# Reading a nanobody interface on an RTX toxin acyltransferase

The target is an RTX toxin-activating lysine-acyltransferase from Betaproteobacteria.

Target sequence: MNAHAPSIAIVAPGLIEQRWNEAEVLGSAVWLWMHSASHRDFPLHTLPTLLLPAIKHRQFILASQADKPVFYLSWANFDLQAERRYLSNNPLSMPEADWNCGDRQWLLDWVAPFGHTQAMSRMLKRRLFANRCLRTLYHRGNERGFRIKHFRGSAVLPAQAREWFESHPVAYPDQSSPD

Starting nanobody, numbered sequentially along the chain: QVQLVESGGGPVEAGGSLRLSCAASGRDFRYSFMAWFRQAPGKEREFLSVLSASGDTLSIADSVKGRFTMSRDPAKITVYLQMNGLKPEDTAVYYCAAIPPGFVNGLGIEPRYDDWGQGTQVTVSS

Modelled complex:
């Protein structure tokens, strides 16, 4: 262990038994949003829909280094219909009940304005989500359209992951039910 | 009703420049990300660039990097696409789109675009 590298403290009360403070997590997440070019222009009234439900459901990870927030992520656990709504609809219309209604885990917000993405991705794959299969939407700036990225934790064998994703096919909008 | 209206298209010679505008009416886009796409005949719609509400370019397609630049006016009502060094392969209908505040994966912008304009034709001759 490098004695000069500051340790990363994790607050993730849905994954780790620990004491935590909701207002402190909210403040840290907003602080991270303020330092993110992608988030800092969002108006305050979006917080009850985009930020607060993940905190209330304990479906977040907050990382700090030397008492400074450096990373925040959130996820939802969808059922089939909630996943279809997520892929079809404006995120601001997402009902709070959709945040935790099934076994289809999706990473939603990823806020790492100080360069911690690679370290946090490794920590997730090898530790906190080591036994998980989940998805995320992403769009690389130079690519056409959007992509759904599959995530497999390090403790999940490739065949097991393939079986899980095949038994949970993406609820693409072109197969959607009426709203 | 949300209305996005593109303008500034037309014929242009290869190597030339055009500036496209996208004007919003009927809704406040001050907090929306704004994006440009294009669609050539017989091809899929192609993402070009996306601009934050405050005017930061968040991503831009490699095919136009260095040639196209987005901006928005200080009132954040009009979004522009400055196109320089135009090539015949840039011939397409150009669309603007709006993305409301939403979840942002650190690898990119969530791809859902709710509001689209009608498009403006750009034709680049050899």
């Amino acid at each position: 262990m490098n004695a000069h590298a500051p340790s990363i403290a994790i607050v993730a009360p849905g994954l780790i038994e620990q004491r935590w403070n909701e207002a402190e997590v909210l403040g840290s997440a907003v602080w991270l949003w303020m330092h993110s070019a992608s988030h800092r222009d969002f108006p305050l009234h979006t917080l009850p829909t985009l930020l607060l439900p993940a905190i209330k459901h304990r479906q977040f990870i907050l990382a700090s280094q030397a008492d400074k927030p450096v990373f925040y992520l959130s996820w939802a656990n969808f059922d089939l219909q909630a996943e279809r709504r997520y892929l079809s609809n404006n995120p601001l219309s997402m009902p709070e009940a959709d945040w935790n209604c099934g076994d289809r885990q999706w990473l939603l917000d990823w806020v790492a304005p100080f360069g911690h993405t690679q370290a946090m991705s490794r920590m997730l794959k090898r530790r906190l989500f080591a036994n998980r299969c989940l998805r995320t939407l992403y769009h690389r700036g130079n690519e056409r359209g959007f992509r759904i990225k599959h995530f497999r934790g390090s403790a999940v064998l490739p065949a097991q992951a393939r079986e899980w994703f095949e038994s949970h096919p993406v609820a693409y909008p072109d197969q959607s039910s009426p709203d | 009703q949300v209305q996005l209206v593109e303008s500034g298209g037309g014929p242009v010679e290869a190597g030339g420049s055009l500036r496209l505008s996208c004007a919003a009416s009927g809704r406040d886009f001050r907090y929306s990300f704004m994006a440009w796409f294009r669609q050539a005949p017989g091809k899929e719609r192609e993402f070009l660039s996306v601009l934050s509400a405050s005017g930061d370019t968040l991503s831009i397609a490699d095919s136009v990097k260095g040639r196209f630049t987005m901006s928005r006016d200080p009132a954040k009502i009009t979004v522009y696409l400055q196109m320089n060094g135009l090539k015949p392969e840039d011939t397409a209908v150009y669309y603007c789109a709006a993305i409301p505040p939403g979840f942002v994966n650190g690898l990119g912008i969530e791809p859902r675009y709710d509001d689209w304009g009608q498009g403006t034709q750009v034709t680049v001759s050899s």

All structures and outcomes here are computed predictions, untested by experiment.

## The CDR3 loop

What does L107W do in the binder's CDR3? Predicted binding is essentially unchanged. Leu107 rests against target Tyr138, and the larger tryptophan keeps that contact while reaching target Lys149. Binder Asn105, however, loses its hydrogen bond to target Thr136, which may offset the gain. The starting design remains the running best.

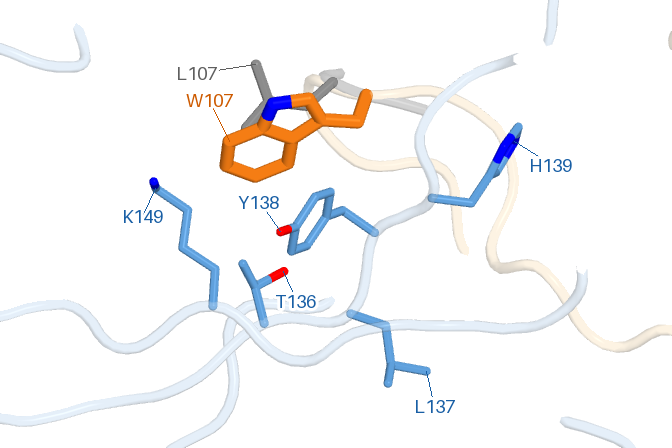
L107W near target Tyr138 and Lys149, with the old side chain gray, the new one orange and target residues blue. Each close-up shows one of several predicted models, with close polar atoms joined by dashes; the text counts only contacts that most of the models share.

How do G108P and E110D fare together in CDR3? The model sees little difference, so neither is kept. Pro108 gives up glycine's faint contact with target His139. Glu110 lies against target Tyr86 and Leu137, hydrogen-bonding to the tyrosine, whereas the shorter aspartate only grazes target Pro91. Binder Asn105 trades a hydrogen bond to the target's Leu137 backbone for contact with its Trp110.

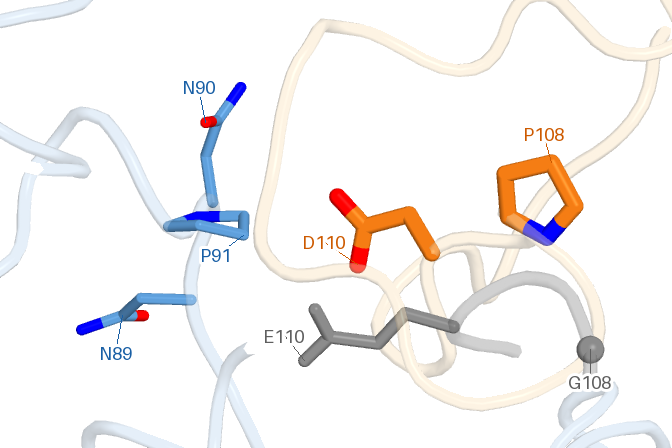
E110D and G108P near target Asn90 and Pro91, with the old binder superimposed on the new pose.

What about Y31D in CDR1 with V104A in CDR3? This candidate is less likely to bind, by the model, and is dropped. Asp31 still meets target Pro43, as the tyrosine does. Ala104 keeps valine's backbone hydrogen bonds to target Asp109 and Trp110 but loses its contacts with Ser38, His39 and Phe42. That lost nonpolar packing is a plausible cause, although Y31D may contribute.

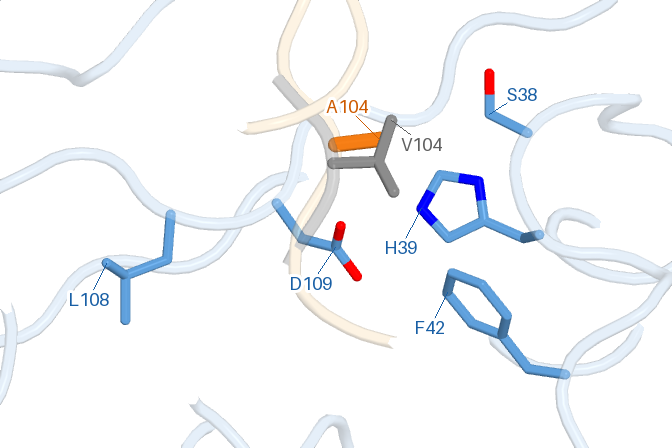
V104A beside target Ser38, His39 and Phe42.

What happens when CDR3 takes P101E, V104E and L107W? Predicted binding falls sharply, and the model cannot place the binder reliably. In the running best, Pro101 and Val104 both touch target Phe42, so glutamates would bring charge onto an aromatic surface. L107W is tolerated alone, which casts suspicion on the glutamates without separating them.

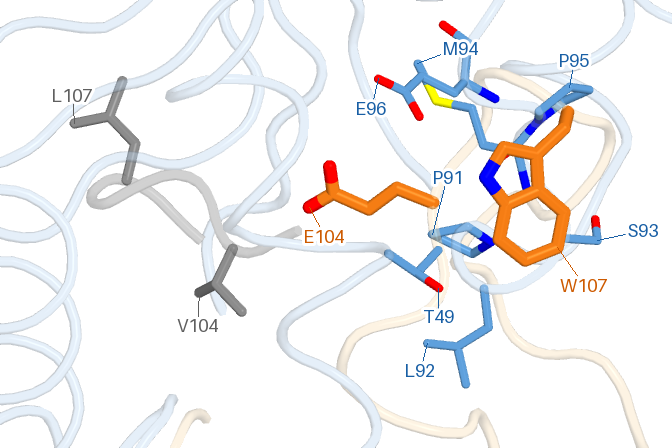
L107W and V104E superimposed on the earlier pose, with target Pro91, Leu92 and Met94 among the residues drawn.

How does F103L, in the middle of CDR3, compare? It is expected to hurt badly, and no dependable pose emerges. Phe103 sits in a largely hydrophobic pocket formed by target Leu50, Tyr86, Pro91, Met94, Trp99 and Leu108. Leucine is also nonpolar, so the pocket probably needs the ring's size and flat shape. The phenylalanine stays.

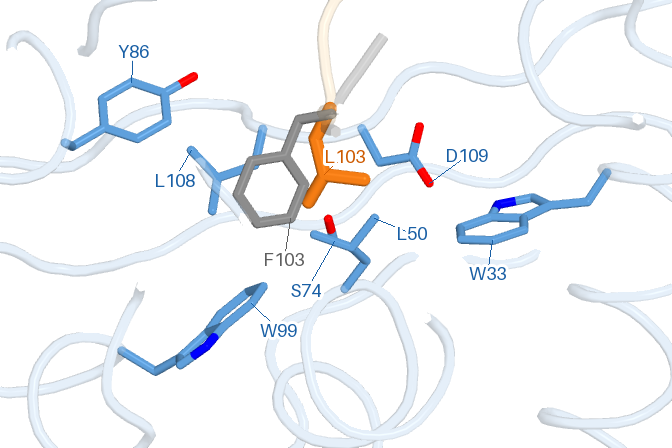
F103L among target Leu50, Tyr86, Trp99 and Leu108.

And P100H with P101F, just before that residue? The candidate is far less likely to bind, by the model, which finds no convincing placement. The running best sets Pro100 against target Asn90 and Pro101 against target Phe42 and Thr46. These prolines may hold the loop in the shape that presents Phe103, and bulkier, less constrained residues could upset it.

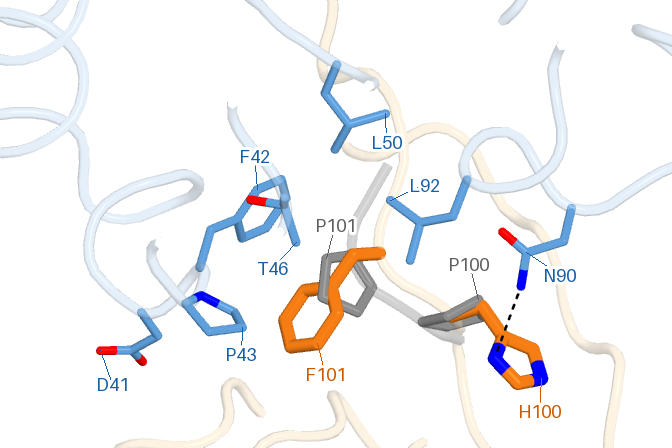
P100H and P101F near target Phe42, Thr46 and Asn90.

## CDR2 and the target's Ala37 to Pro43 loop

What follows from L58F and S59G in CDR2? Predicted binding holds about level, and neither is adopted. Phe58 extends leucine's contact with target Ala37 to Ser38, while position 59 has no lasting contact either way. Losses elsewhere may cancel the gain: binder Phe33 leaves target Phe42, framework Phe47 leaves target His139, and binder Glu110 loses its hydrogen bond to target Tyr86.

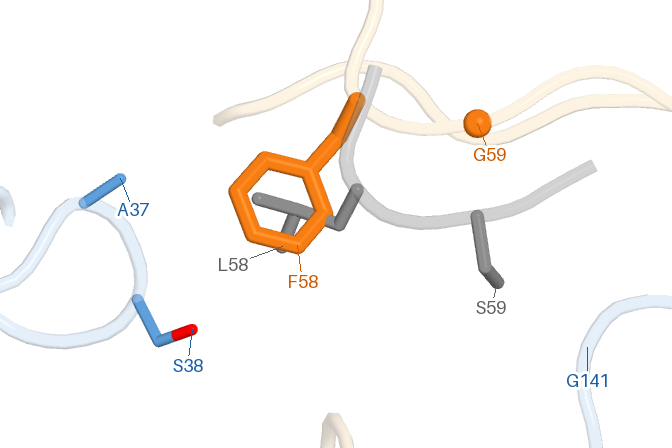
L58F and S59G near target Ala37 and Ser38.

What if L58F comes with A53N instead? Predicted binding is reduced, and the pair is discarded. Ala53 fits against target Asp41, but asparagine only brushes Asp41 and Phe42, and Phe58 now just skims target Ser38. Binder Ser54 loses its backbone hydrogen bond to Asp41, and the Glu110 bond to target Tyr86 again disappears. The larger residue at 53 may push CDR2 away, though it is not tested alone.

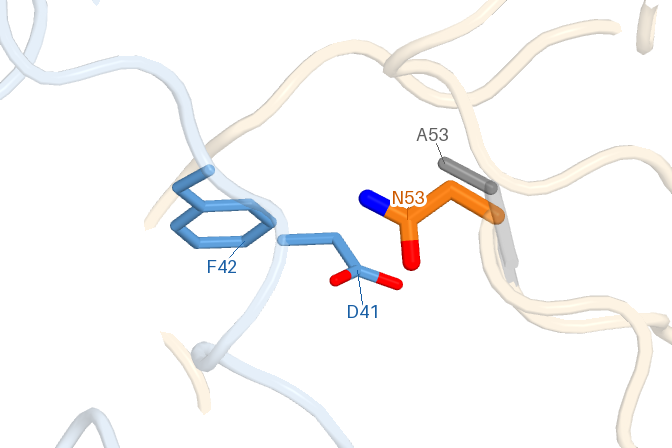
A53N next to target Asp41 and Phe42.

How does a candidate with Y31R, S54T and D114G, one in each CDR, perform? Predicted binding drops steeply, leaving no trustworthy pose. Arginine replaces a ring that rests on target Pro43, and threonine adds a methyl group where Ser54 hydrogen-bonds to target Asp41. Binder Asp114 has no stable contact to lose, but glycine could loosen CDR3. Any of these might be responsible, and none is kept.

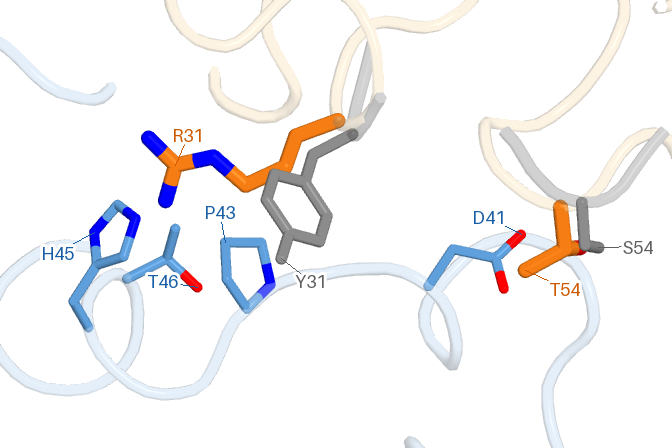
Y31R and S54T superimposed on the earlier pose, near target Asp41 and Pro43.

## CDR3 and its neighbours

What do L107I, E110D and Y113K do to the later part of CDR3? Predicted binding is improved, making this candidate the running best. Position 107 moves from target Tyr138 to light contact with His139 and Arg140. Asp110 keeps target Leu137 but lets go of Tyr86, and Lys113 grazes target Ser88, where tyrosine has no steady partner. Binder Asn105 again swaps the target's Leu137 backbone for its Trp110. These contacts do not clearly explain the gain, and no substitution can be credited alone.

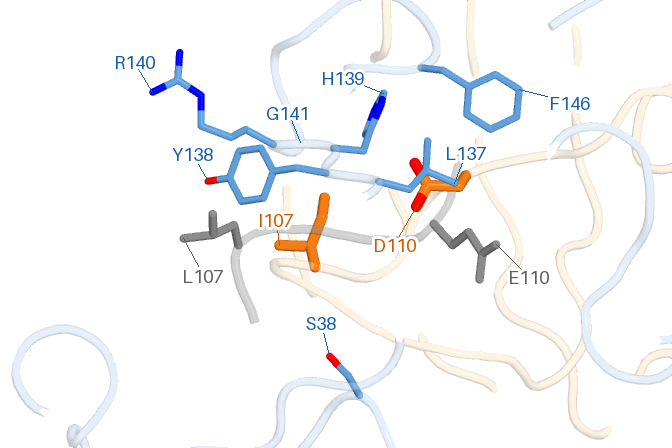
E110D and L107I near target Leu137, Tyr138, His139 and Arg140.

What comes of G102D, N105L and G106N around the CDR3 tip? They are expected to hurt severely and are not carried forward. New contacts do form: Asp102 with target Pro91, Leu105 with target Leu107 and Leu108, and Asn106 with target Tyr86 and Leu137. But leucine cannot make Asn105's hydrogen bond to target Thr136, and aspartate brings charge near the Phe103 pocket. Replacing both glycines may also strain the loop.

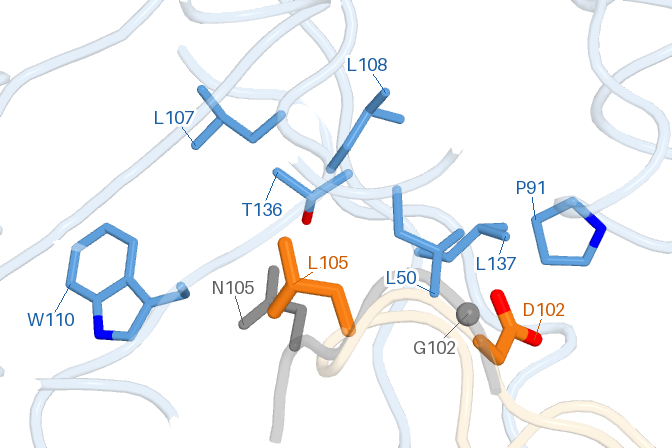
N105L and G102D near target Pro91, Leu108, Trp110 and Thr136.

How does S52T in CDR2 combine with D110E in CDR3? By the model, binding becomes less likely, so the running best stands. Thr52 hydrogen-bonds to target Asp41, which serine only brushes, while the longer Glu110 shifts from target Leu137 to Phe146. An added hydrogen bond does not guarantee a better prediction.

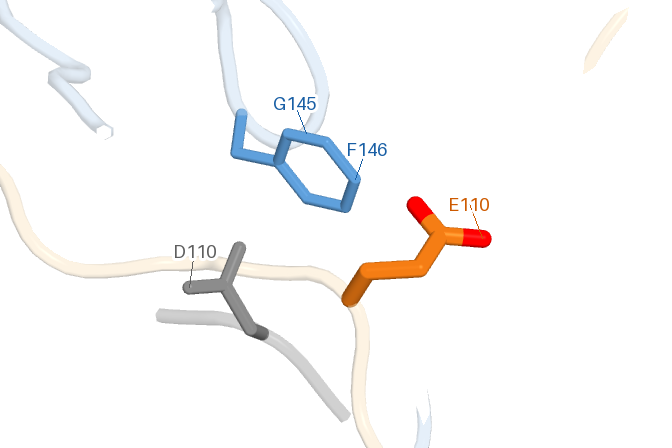
D110E near target Gly145 and Phe146, with the old binder superimposed on the new pose.

What about I99Q and G108P, both in CDR3? The pair is expected to help and joins the running best. Position 99 makes no lasting target contact before or after, and position 108 moves its faint touch from target His139 to Ser38. Binder Ile107 gains a backbone-to-backbone hydrogen bond with His139. Proline may steady the loop for that bond, but its earlier pairing with E110D is neutral, so the surrounding sequence or Gln99 may matter.

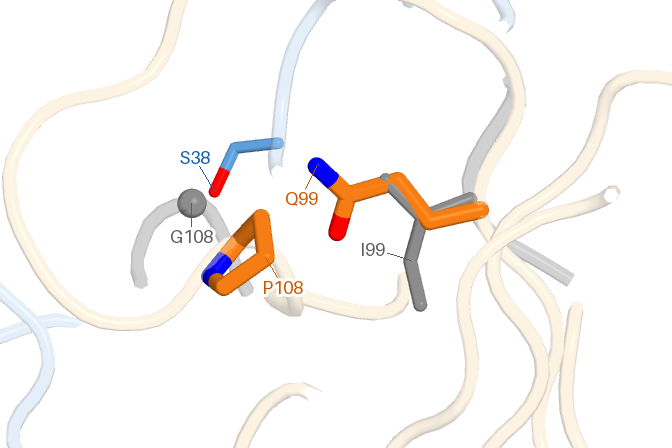
G108P and I99Q, shown with target Ser38.

On this background, what happens with R30S in CDR1 plus S52T and D110E? Predicted binding is reduced, and all are set aside. Position 30 stays clear of the target, and Ser52 already hydrogen-bonds to target Asp41, so threonine adds no bond. Glu110 presses against target Gly145, which aspartate only skims, and binder Arg112 loses target Phe146. Both candidates with S52T and D110E fall short, but neither shows which substitution is costly.

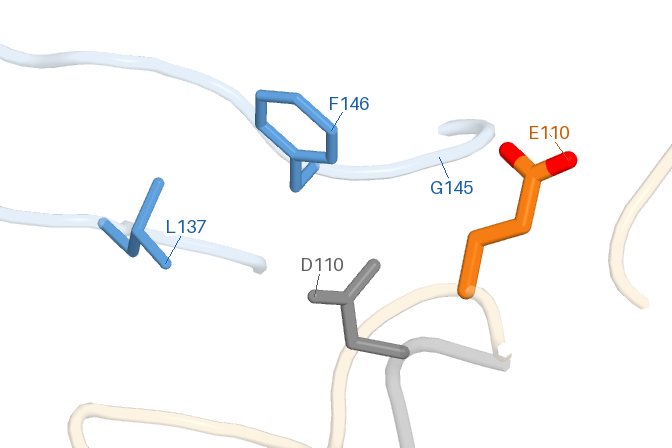
D110E near target Leu137, Gly145 and Phe146.

What does D114A do at the base of CDR3? The candidate is more likely to bind, by the model, and becomes the running best. Neither aspartate nor alanine holds a target contact, but their neighbours change. Binder Arg112 gains target Tyr172, while binder Lys113 meets target Leu87 and hydrogen-bonds to the target's Tyr86 backbone. Removing the negative charge may free these basic side chains to reach the target.

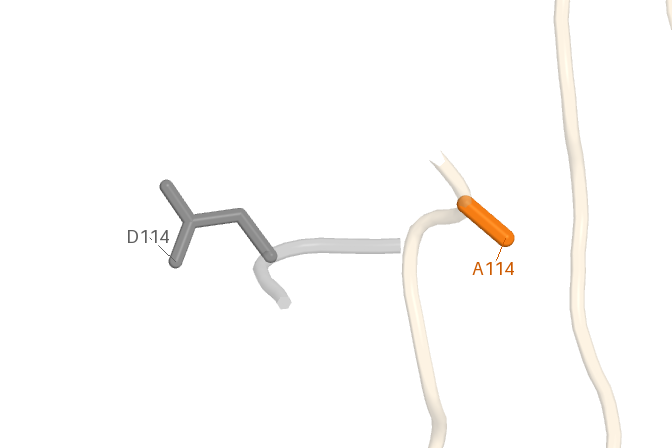
D114A with the old binder superimposed on the new pose and no target residue near enough to draw.

## The whole interface

The best design overall carries I99Q, L107I, G108P, E110D, Y113K and D114A. It is far more likely to bind than the start, by the model, and its interface is predicted with confidence.

Final sequence: QVQLVESGGGPVEAGGSLRLSCAASGRDFRYSFMAWFRQAPGKEREFLSVLSASGDTLSIADSVKGRFTMSRDPAKITVYLQMNGLKPEDTAVYYCAAQPPGFVNGIPIDPRKADWGQGTQVTVSS

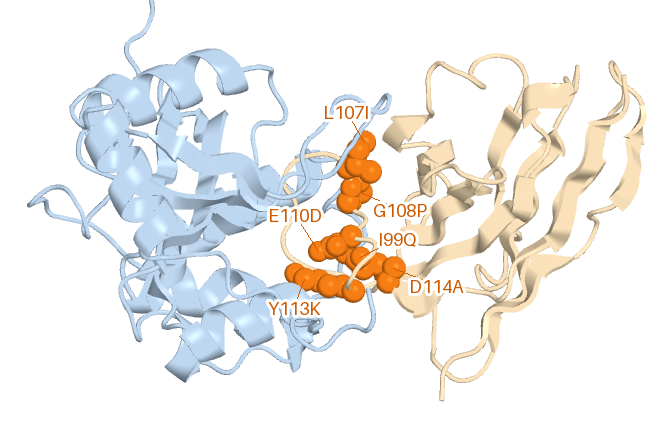
The final complex, with the target pale blue, the binder pale orange and side chains that differ from the start as orange spheres.

The predictions favor an aromatic anchor at binder position 103, filling the pocket around target Leu50, Tyr86 and Trp99, where leucine falls far short. Around it, they favor keeping Pro100, Pro101, glycines at 102 and 106, nonpolar Val104 with its backbone bonds to target Asp109 and Trp110, and polar Asn105 facing target Thr136. Small CDR2 residues, Ser52, Ala53 and Ser54, appear to suit target Asp41, while Tyr31 covers target Pro43. These preferences rest on combined substitutions and are less certain than the anchor.

The predicted gains come from the flanks of CDR3: Ile107, Pro108 and Asp110 near target His139, accompanied by Gln99, and basic Arg112 and Lys113 followed by uncharged Ala114. The predictions argue against acidic residues beside the anchor and added bulk at positions 52 to 54, 100 and 101, while larger rings at 58 or 107 show no advantage.